Design review of a minibinder against a Sulfolobaceae peptidase A2 domain-containing protein

The binder covered a largely hydrophobic patch of beta strands, bordered by charged residues and a short helical stretch, on a peptidase A2 domain-containing protein from Sulfolobaceae. All structures and outcomes here were computed, and remain predictions unverified by experiment.

Target sequence: MRLMGNITQSDEIVIDGYIVKDNLKEKVTLKIDTGFTGYDVAIPSNTARKLGLNPSGYANFSTPSGNIPLATGNDAYLCLGNNKYRVIYVIHYGAYPLISNSFLKRIPEIMIIDFTNYSAIIILK

Starting binder, 69 residues: PIVVTLVYKDPEGDLRAIPVNVTAYADRTYEFARRTGLPIEELTLVELAAEYFADNPDEVVADYRRAVQ

Backbone model:
Amino acid sequence: MRLMGNITQSDEIVIDGYIVKDNLKEKVTLKIDTGFTGYDVAIPSNTARKLGLNPSGYANFSTPSGNIPLATGNDAYLCLGNNKYRVIYVIHYGAYPLISNSFLKRIPEIMIIDFTNYSAIIILK
Amino acid sequence: PIVVTLVYKDPEGDLRAIPVNVTAYADRTYEFARRTGLPIEELTLVELAAEYFADNPDEVVADYRRAVQ
Repeated sequence: MRLMGNITQSDEIVIDGYIVKDNLKEKVTLKIDTGFTGYDVAIPSNTARKLGLNPSGYANFSTPSGNIPLATGNDAYLCLGNNKYRVIYVIHYGAYPLISNSFLKRIPEIMIIDFTNYSAIIILK
Repeated sequence: PIVVTLVYKDPEGDLRAIPVNVTAYADRTYEFARRTGLPIEELTLVELAAEYFADNPDEVVADYRRAVQ
């Protein structure tokens, strides 16, 4: 299955998907963040609230302004195309959901990045 | 020539990235698309090549390794 993404004016790779809890889902545009590791996704706090996510823990994250504690959990799914992935998430204060490098290793086939045409293609099983 | 970055998993499960000249694969890509019934009139060469590379990743990686020796 082919999933289409875009490259923004700031050279960020974005893909569309859904974050799902139980029978609720939120359509999102997720940024791929190769500097983000250890968790599958970062979820904005307002999205987490709308879905009624129930975080189970906390972890410290390094930012330019110091370390901050962020809530973590695993009661959500990320849907990309027809594929549904249970994710270990962190709730963050950013405006956009993030896909980590750790989650990219779960992509089953390949990704194509075209910086000339500002497009990305992900081939899923 | 159309050059893209191909991200793939190596045998150890690590993500690797190589540059690929999509134009050099055009004939193989269109032959693959005809054989497998991909919608040639609806997709770009890069989109069709993504399907071909996903089906033939070892060939594409081997071609890259030979080119850089």

The binder's first strand paired through backbone hydrogen bonds with target Met111 and Ile113. Its second strand reached target Leu104 and Lys105, while its second helix lay across target Ile110, Ile112, Ile121 and Ile123. Each trial made swaps in the running best, initially this starting binder, and was compared with it.

1. The first trial changed tyrosine 8 to leucine, glutamate 47 to alanine and phenylalanine 53 to histidine. Tyr8 had grazed target Glu109 and Ile110; on the binder's second helix, Glu47 had rested on target Met4 and Ile121, and Phe53 on target Ile112. The variant was predicted to bind far worse. It could not be placed reliably, perhaps because a shorter side chain at 47 and a more polar one at 53 covered the patch poorly.

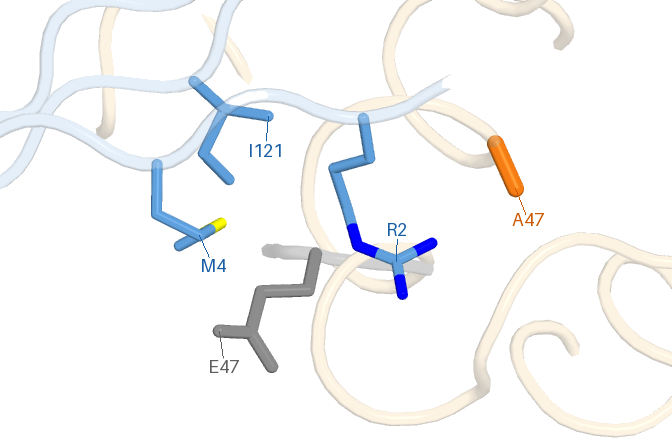
Glutamate 47 to alanine, overlaid on the earlier pose, with the old side chain gray, the new one orange, and target Arg2, Met4 and Ile121 blue. The close-ups each come from a single predicted structure, whose polar contacts are dashed; the text goes by what most predictions agree on, which may be fewer bonds.

2. The swaps were valine 7 to isoleucine, aspartate 14 to glutamine and phenylalanine 53 to tyrosine. Val7 had touched target Met111 and Ile113, Asp14 had formed a salt bridge with target Lys105, and Phe53 had met target Ile112. Predicted binding was much worse. Ile7 kept its contacts, Gln14 made only a hydrogen bond, and Tyr53 shifted to target Ile110 as binder Ala50 picked up target Ile112. The lost charge pair or the displaced ring may have been responsible.

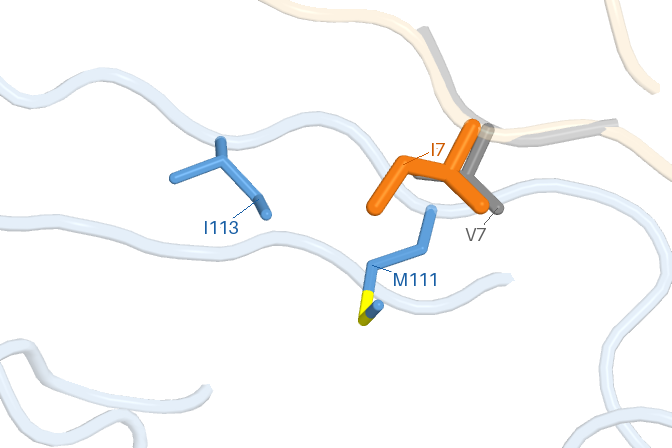
Valine 7 to isoleucine, with target Met111 and Ile113.

3. This trial changed isoleucine 2 to arginine near the amino terminus, asparagine 21 to aspartate in the second strand and aspartate 27 to glutamate in the first helix. None had touched the target consistently. The design was predicted to bind better and became the running best, carrying all three swaps forward. Binder Arg2 formed a salt bridge with target Asp114 and lay against target Thr116, while the other two still made no lasting contact. Arginine was the likeliest contributor, although it was not tested alone.

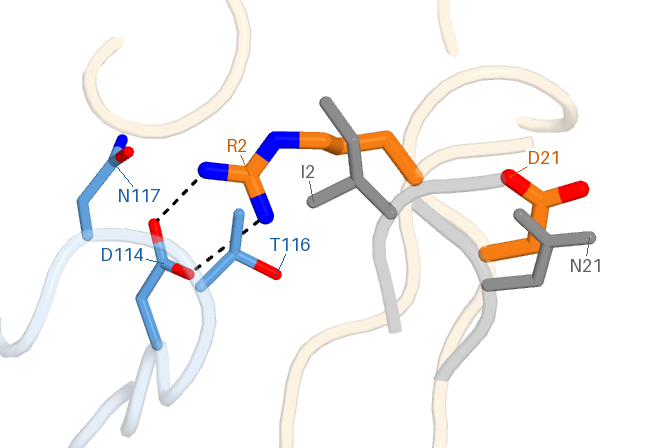
Isoleucine 2 to arginine and asparagine 21 to aspartate, with target Asp114, Thr116 and Asn117.

4. Arginine 2 to isoleucine came with leucine 6 to phenylalanine and valine 7 to phenylalanine. Binder Arg2 had paired with target Asp114, Leu6 had touched target Ile110 and Ile112, and Val7 target Met111 and Ile113. This combination was predicted to bind far worse. No dependable complex emerged; the salt bridge was no longer possible, and the rings may have crowded the paired strands.

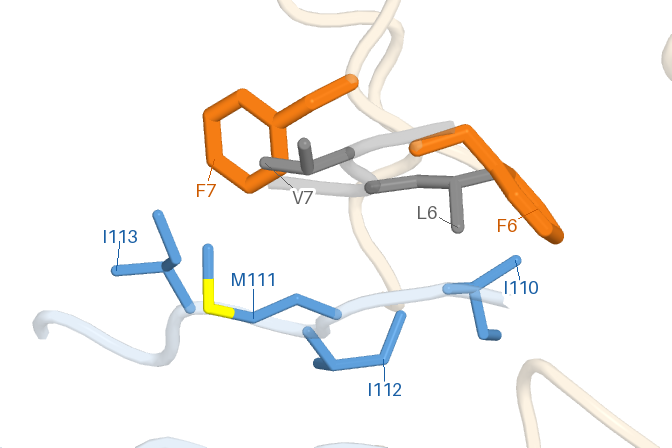
Valine 7 and leucine 6 to phenylalanine, overlaid on the earlier pose, with target Ile110 through Ile113.

5. In the second helix, alanine 50 went to valine and glutamate 51 to aspartate. Ala50 had sat against target Ile121 and Ile123, and Glu51 had formed a salt bridge with target Arg2. The prediction was for much worse binding. Val50 added target Ile112 and Asp51 kept the bridge, but binder Leu43 lost target Arg2 and binder Glu47 lost target Met4. Extra bulk or a shorter acid plausibly shifted the helix.

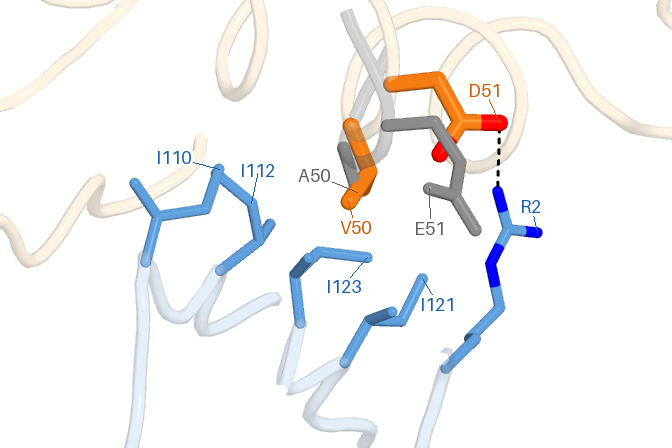
Alanine 50 to valine and glutamate 51 to aspartate, with target Arg2, Ile112, Ile121 and Ile123.

6. Next came arginine 2 to lysine and proline 57 to glutamate. Binder Arg2 had engaged target Asp114 and Thr116, whereas Pro57, in the second helix, had no regular partner. The pair was predicted to bind far worse. Lys2 held no stable contact, suggesting that positive charge alone could not replace arginine's longer reach and forked tip. Glu57 sat near target Glu109, where like charges probably repelled.

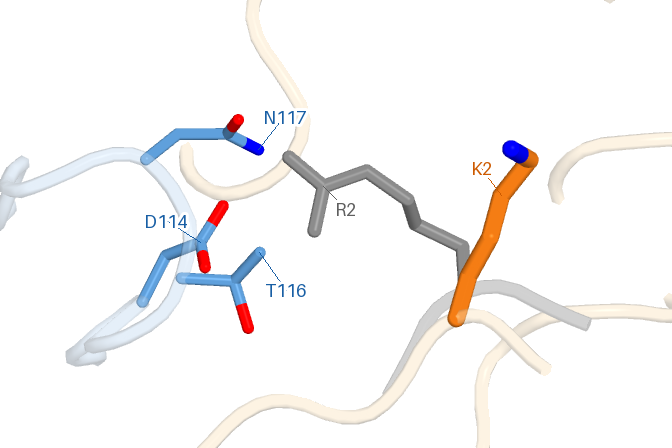
Arginine 2 to lysine, with target Asp114, Thr116 and Asn117.

7. Leucine 15 was changed to glutamate and valine 46 to isoleucine. Leu15, in the second strand, had leaned on target Leu104 and Lys105; Val46 had only brushed target Ile112, Asp114 and Ile121. Modelled binding was far worse. Ile46 settled against target Ile121, but Glu15 disengaged and binder Asp14 lost its salt bridge. Leucine's hydrophobic contact may have held that neighbouring acid in place.

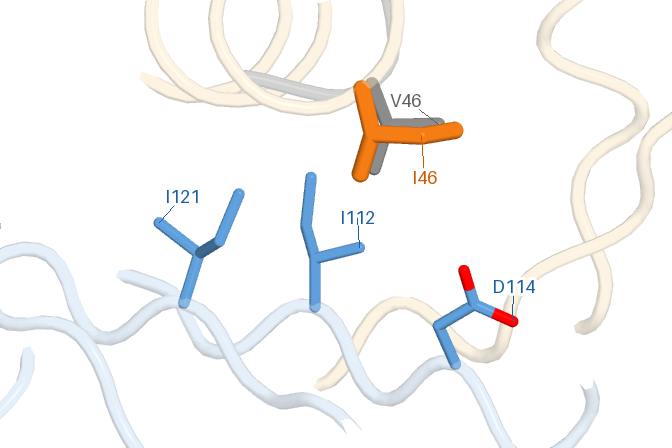
Valine 46 to isoleucine, with target Ile112, Asp114 and Ile121.

8. The trial combined valine 7 to arginine, aspartate 14 to glutamine and glutamate 47 to phenylalanine. On the target, the old residues had respectively touched Met111 and Ile113, Lys105, and Met4 and Ile121. The result was predicted to bind much worse, and its placement was uncertain. Putting a charge on a hydrophobic site while removing a salt bridge was a plausible cause.

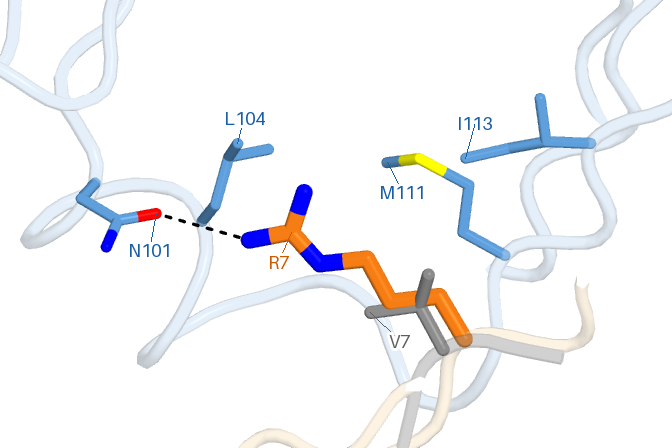
Valine 7 to arginine, with target Asn101, Leu104, Met111 and Ile113.

9. Valine 4 went to leucine, threonine 5 to serine and phenylalanine 53 to leucine. Val4 had touched target Ile112 and Asp114, Thr5 had bonded to the backbone of target Ile113, and Phe53 had covered target Ile112. Binding was predicted to be far worse. The strand contacts survived, but Leu53 only skimmed target Ile110 and Ile112. Thinner packing could explain this, as could losing the beta-branched residues that favor a strand.

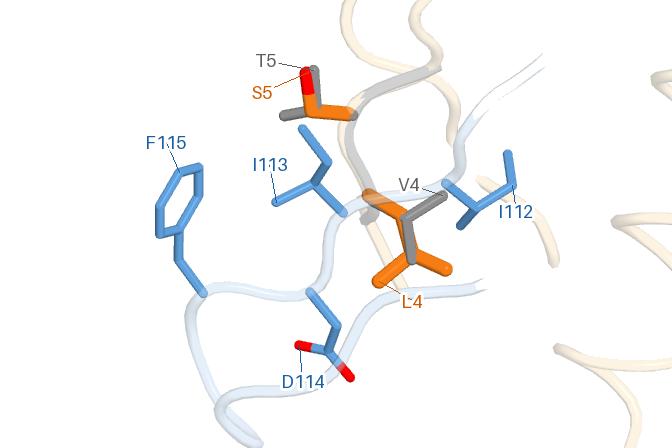
Valine 4 to leucine and threonine 5 to serine, with target Ile112 through Phe115.

10. The swaps were lysine 9 to leucine and glutamate 51 to serine. Lys9 had hydrogen-bonded to the backbone of target Lys105, and Glu51 had paired with target Arg2. This binder was predicted to bind far worse and had no well-defined position on the target. Neither new side chain could reproduce the old polar interaction, which likely loosened both edges of the interface.

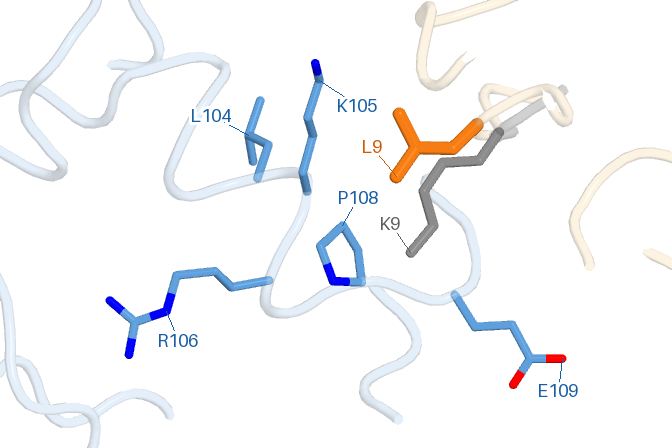
Lysine 9 to leucine, with target Leu104, Lys105 and Glu109.

11. Arginine 2 to lysine was joined by valine 4 to tyrosine and threonine 5 to tryptophan. This stretch had run along target Ile112, Ile113, Asp114 and Thr116. Much worse binding was predicted. Without a trustworthy complex, the cause could only be inferred: large rings may have disturbed strand pairing, compounding the loss of arginine.

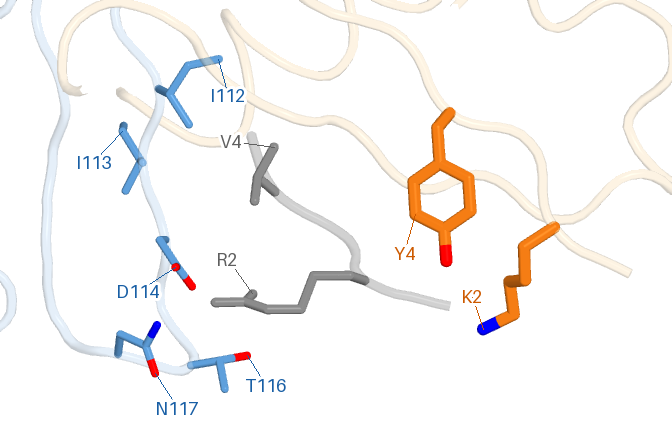
Arginine 2 to lysine and valine 4 to tyrosine, overlaid on the earlier pose, with target Ile112, Asp114 and Thr116.

12. This trial changed arginine 2 to isoleucine, aspartate 21 to isoleucine and alanine 62 to glutamate. Only the arginine had consistently touched the target, at Asp114 and Thr116. The variant was predicted to bind far worse, with no reliable arrangement to inspect. Removing the salt bridge may have mattered, though the other swaps could have affected the binder's fold.

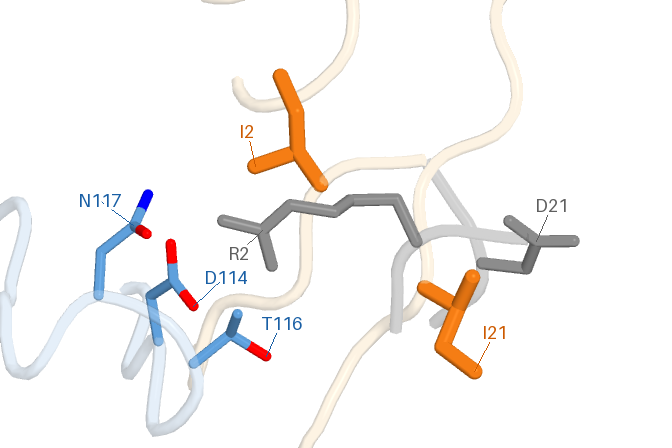
Arginine 2 and aspartate 21 to isoleucine, overlaid on the earlier pose, with target Asp114, Thr116 and Asn117.

13. Aspartate 14 went to serine and glutamate 47 to lysine. Asp14 had paired with target Lys105, and Glu47 had lain over target Met4 and Ile121. Predicted binding became much worse, and the contacts could not be assigned. Serine gave up a charge pair, and Lys47 may have been repelled by nearby target Arg2.

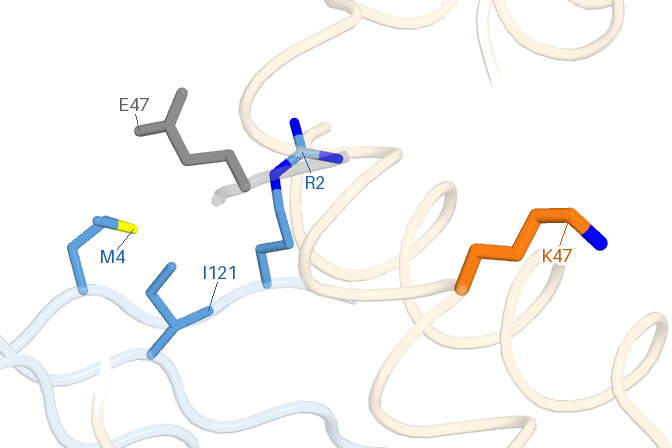
Glutamate 47 to lysine, overlaid on the earlier pose, with target Arg2, Met4 and Ile121.

14. Valine 7 to leucine accompanied leucine 15 to tyrosine and glutamate 47 to leucine. Their respective target partners had been Met111 and Ile113, Leu104 and Lys105, and Met4 and Ile121. The design was predicted to bind far worse and found no convincing fit. All the replacements offered nonpolar surface, so shape, or the acid at 47, probably mattered too.

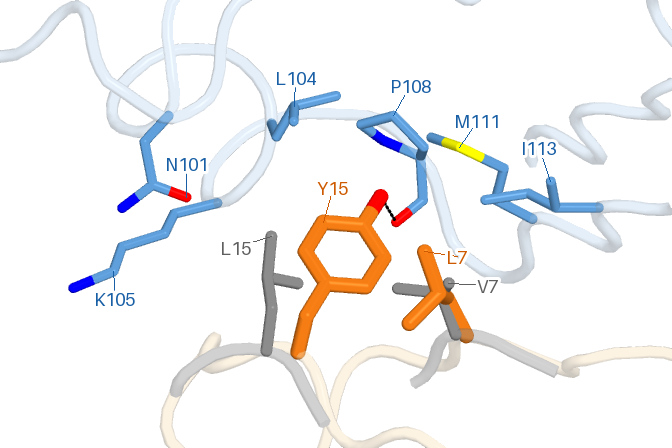
Valine 7 to leucine and leucine 15 to tyrosine, with target Leu104, Lys105, Met111 and Ile113.

15. In the first strand, leucine 6 went to glutamate and lysine 9 to arginine. Leu6 had nestled against target Ile110 and Ile112, and Lys9 had bonded to the backbone of target Lys105. Computed binding was far worse, and the binder's position was left in doubt. Burying an acid among isoleucines seemed the likelier problem, although the swaps were not separated.

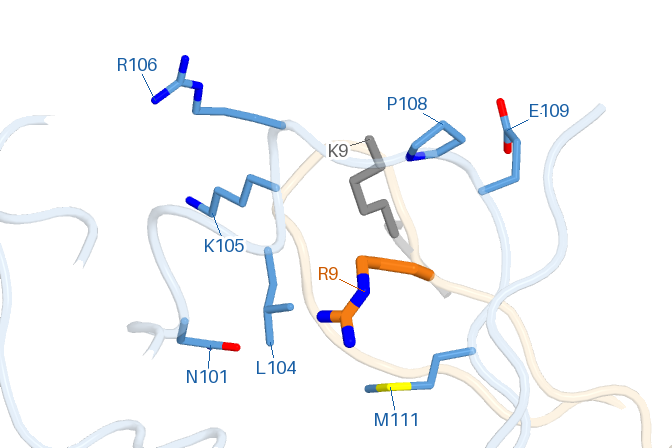
Lysine 9 to arginine, with target Leu104, Lys105, Glu109 and Met111.

16. The trial changed valine 4 to phenylalanine, valine 7 to tyrosine and alanine 54 to tyrosine. The valines had lined target Met111 through Asp114, and helical Ala54 had faced target Ile110 and Ile123. This version was predicted to bind much worse. Phe4 and Tyr7 kept their partners, Tyr54 added target Glu109 and Lys125, and binder Lys9 gained contacts. However, binder Arg2 lost its salt bridge, Leu15 lost target Lys105, and Glu47 lost target Met4. The added bulk may have tilted the binder out of its earlier fit.

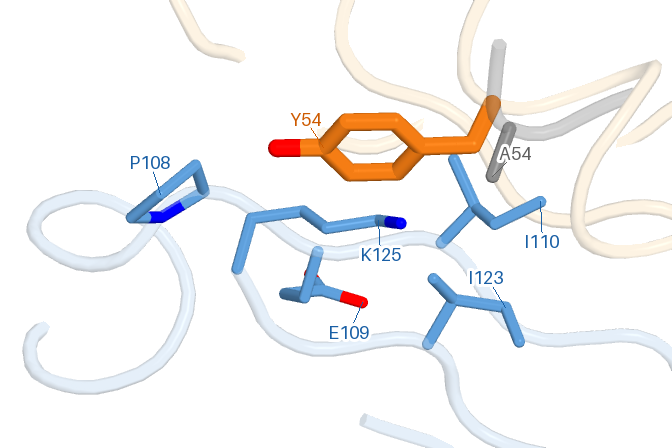
Alanine 54 to tyrosine, with target Glu109, Ile110, Ile123 and Lys125.

17. Lysine 9 to leucine was combined with leucine 38 to phenylalanine and alanine 54 to glycine. Lys9 had engaged target Lys105, and Ala54 target Ile110 and Ile123; Leu38, in a loop, had no persistent target contact. The prediction was far worse binding, with no settled complex. Leucine could not make lysine's hydrogen bond, and glycine may have weakened both the helix and its packing.

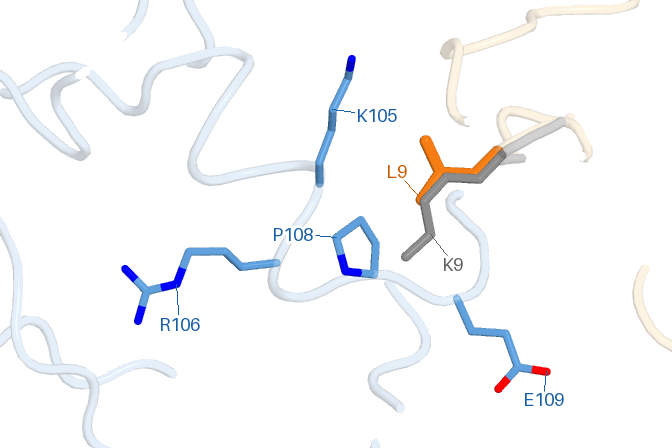
Lysine 9 to leucine, with target Lys105, Arg106, Pro108 and Glu109.

18. Phenylalanine 32 went to histidine in the first helix, and proline 57 to leucine in the second. Neither had been in steady touch with the target. The variant was predicted to bind better, and both swaps were kept. Leu57 rested on target Ile110, while His32 stayed out of the interface. Leucine probably extended the hydrophobic cover and may have suited the helix better, though a contribution from histidine could not be excluded.

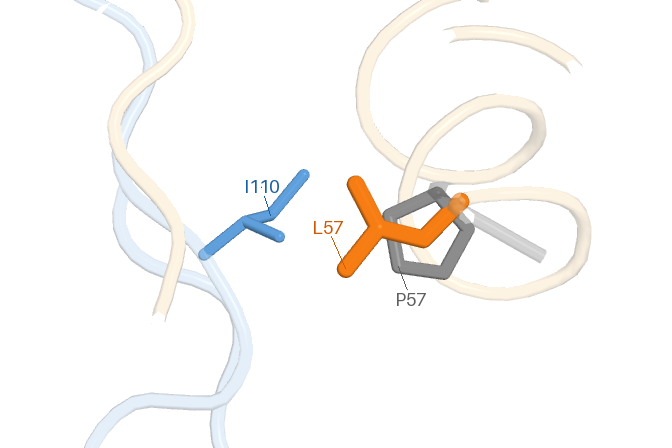
Proline 57 to leucine, with target Ile110.

The overall best came from trial 18 and was predicted to bind far better than the start, with a confidently modelled interface. It carried isoleucine 2 to arginine, asparagine 21 to aspartate, aspartate 27 to glutamate, phenylalanine 32 to histidine and proline 57 to leucine.

Final binder: PRVVTLVYKDPEGDLRAIPVDVTAYAERTYEHARRTGLPIEELTLVELAAEYFADNLDEVVADYRRAVQ

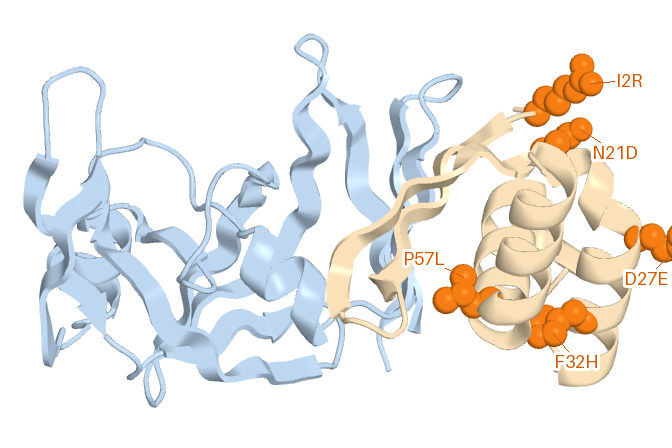
The whole final complex, with the target pale blue, the binder pale orange and side chains that differ from the start as orange spheres.

The predictions favored a binder strand paired with target Met111 and Ile113, carrying modestly sized Val4, Thr5, Leu6 and Val7. Over the target's isoleucines, they favored a helix with small Ala50 and Ala54 and larger hydrophobic Phe53 and Leu57. At the edges, they favored binder Lys9, Asp14 and Leu15 around target Lys105, binder Glu47 over target Met4 and Ile121, and binder Glu51 opposite target Arg2. Arginine also appeared preferable at binder position 2, although its salt bridge was not among the final design's steady contacts.

Because swaps always came in groups, these preferences were inferences. The predictions went against designs that put aromatic rings or charges at binder positions 4 to 7, enlarged the alanines at 50 or 54, replaced Phe53, removed the charged partners at the edges, or placed an acid beside target Glu109.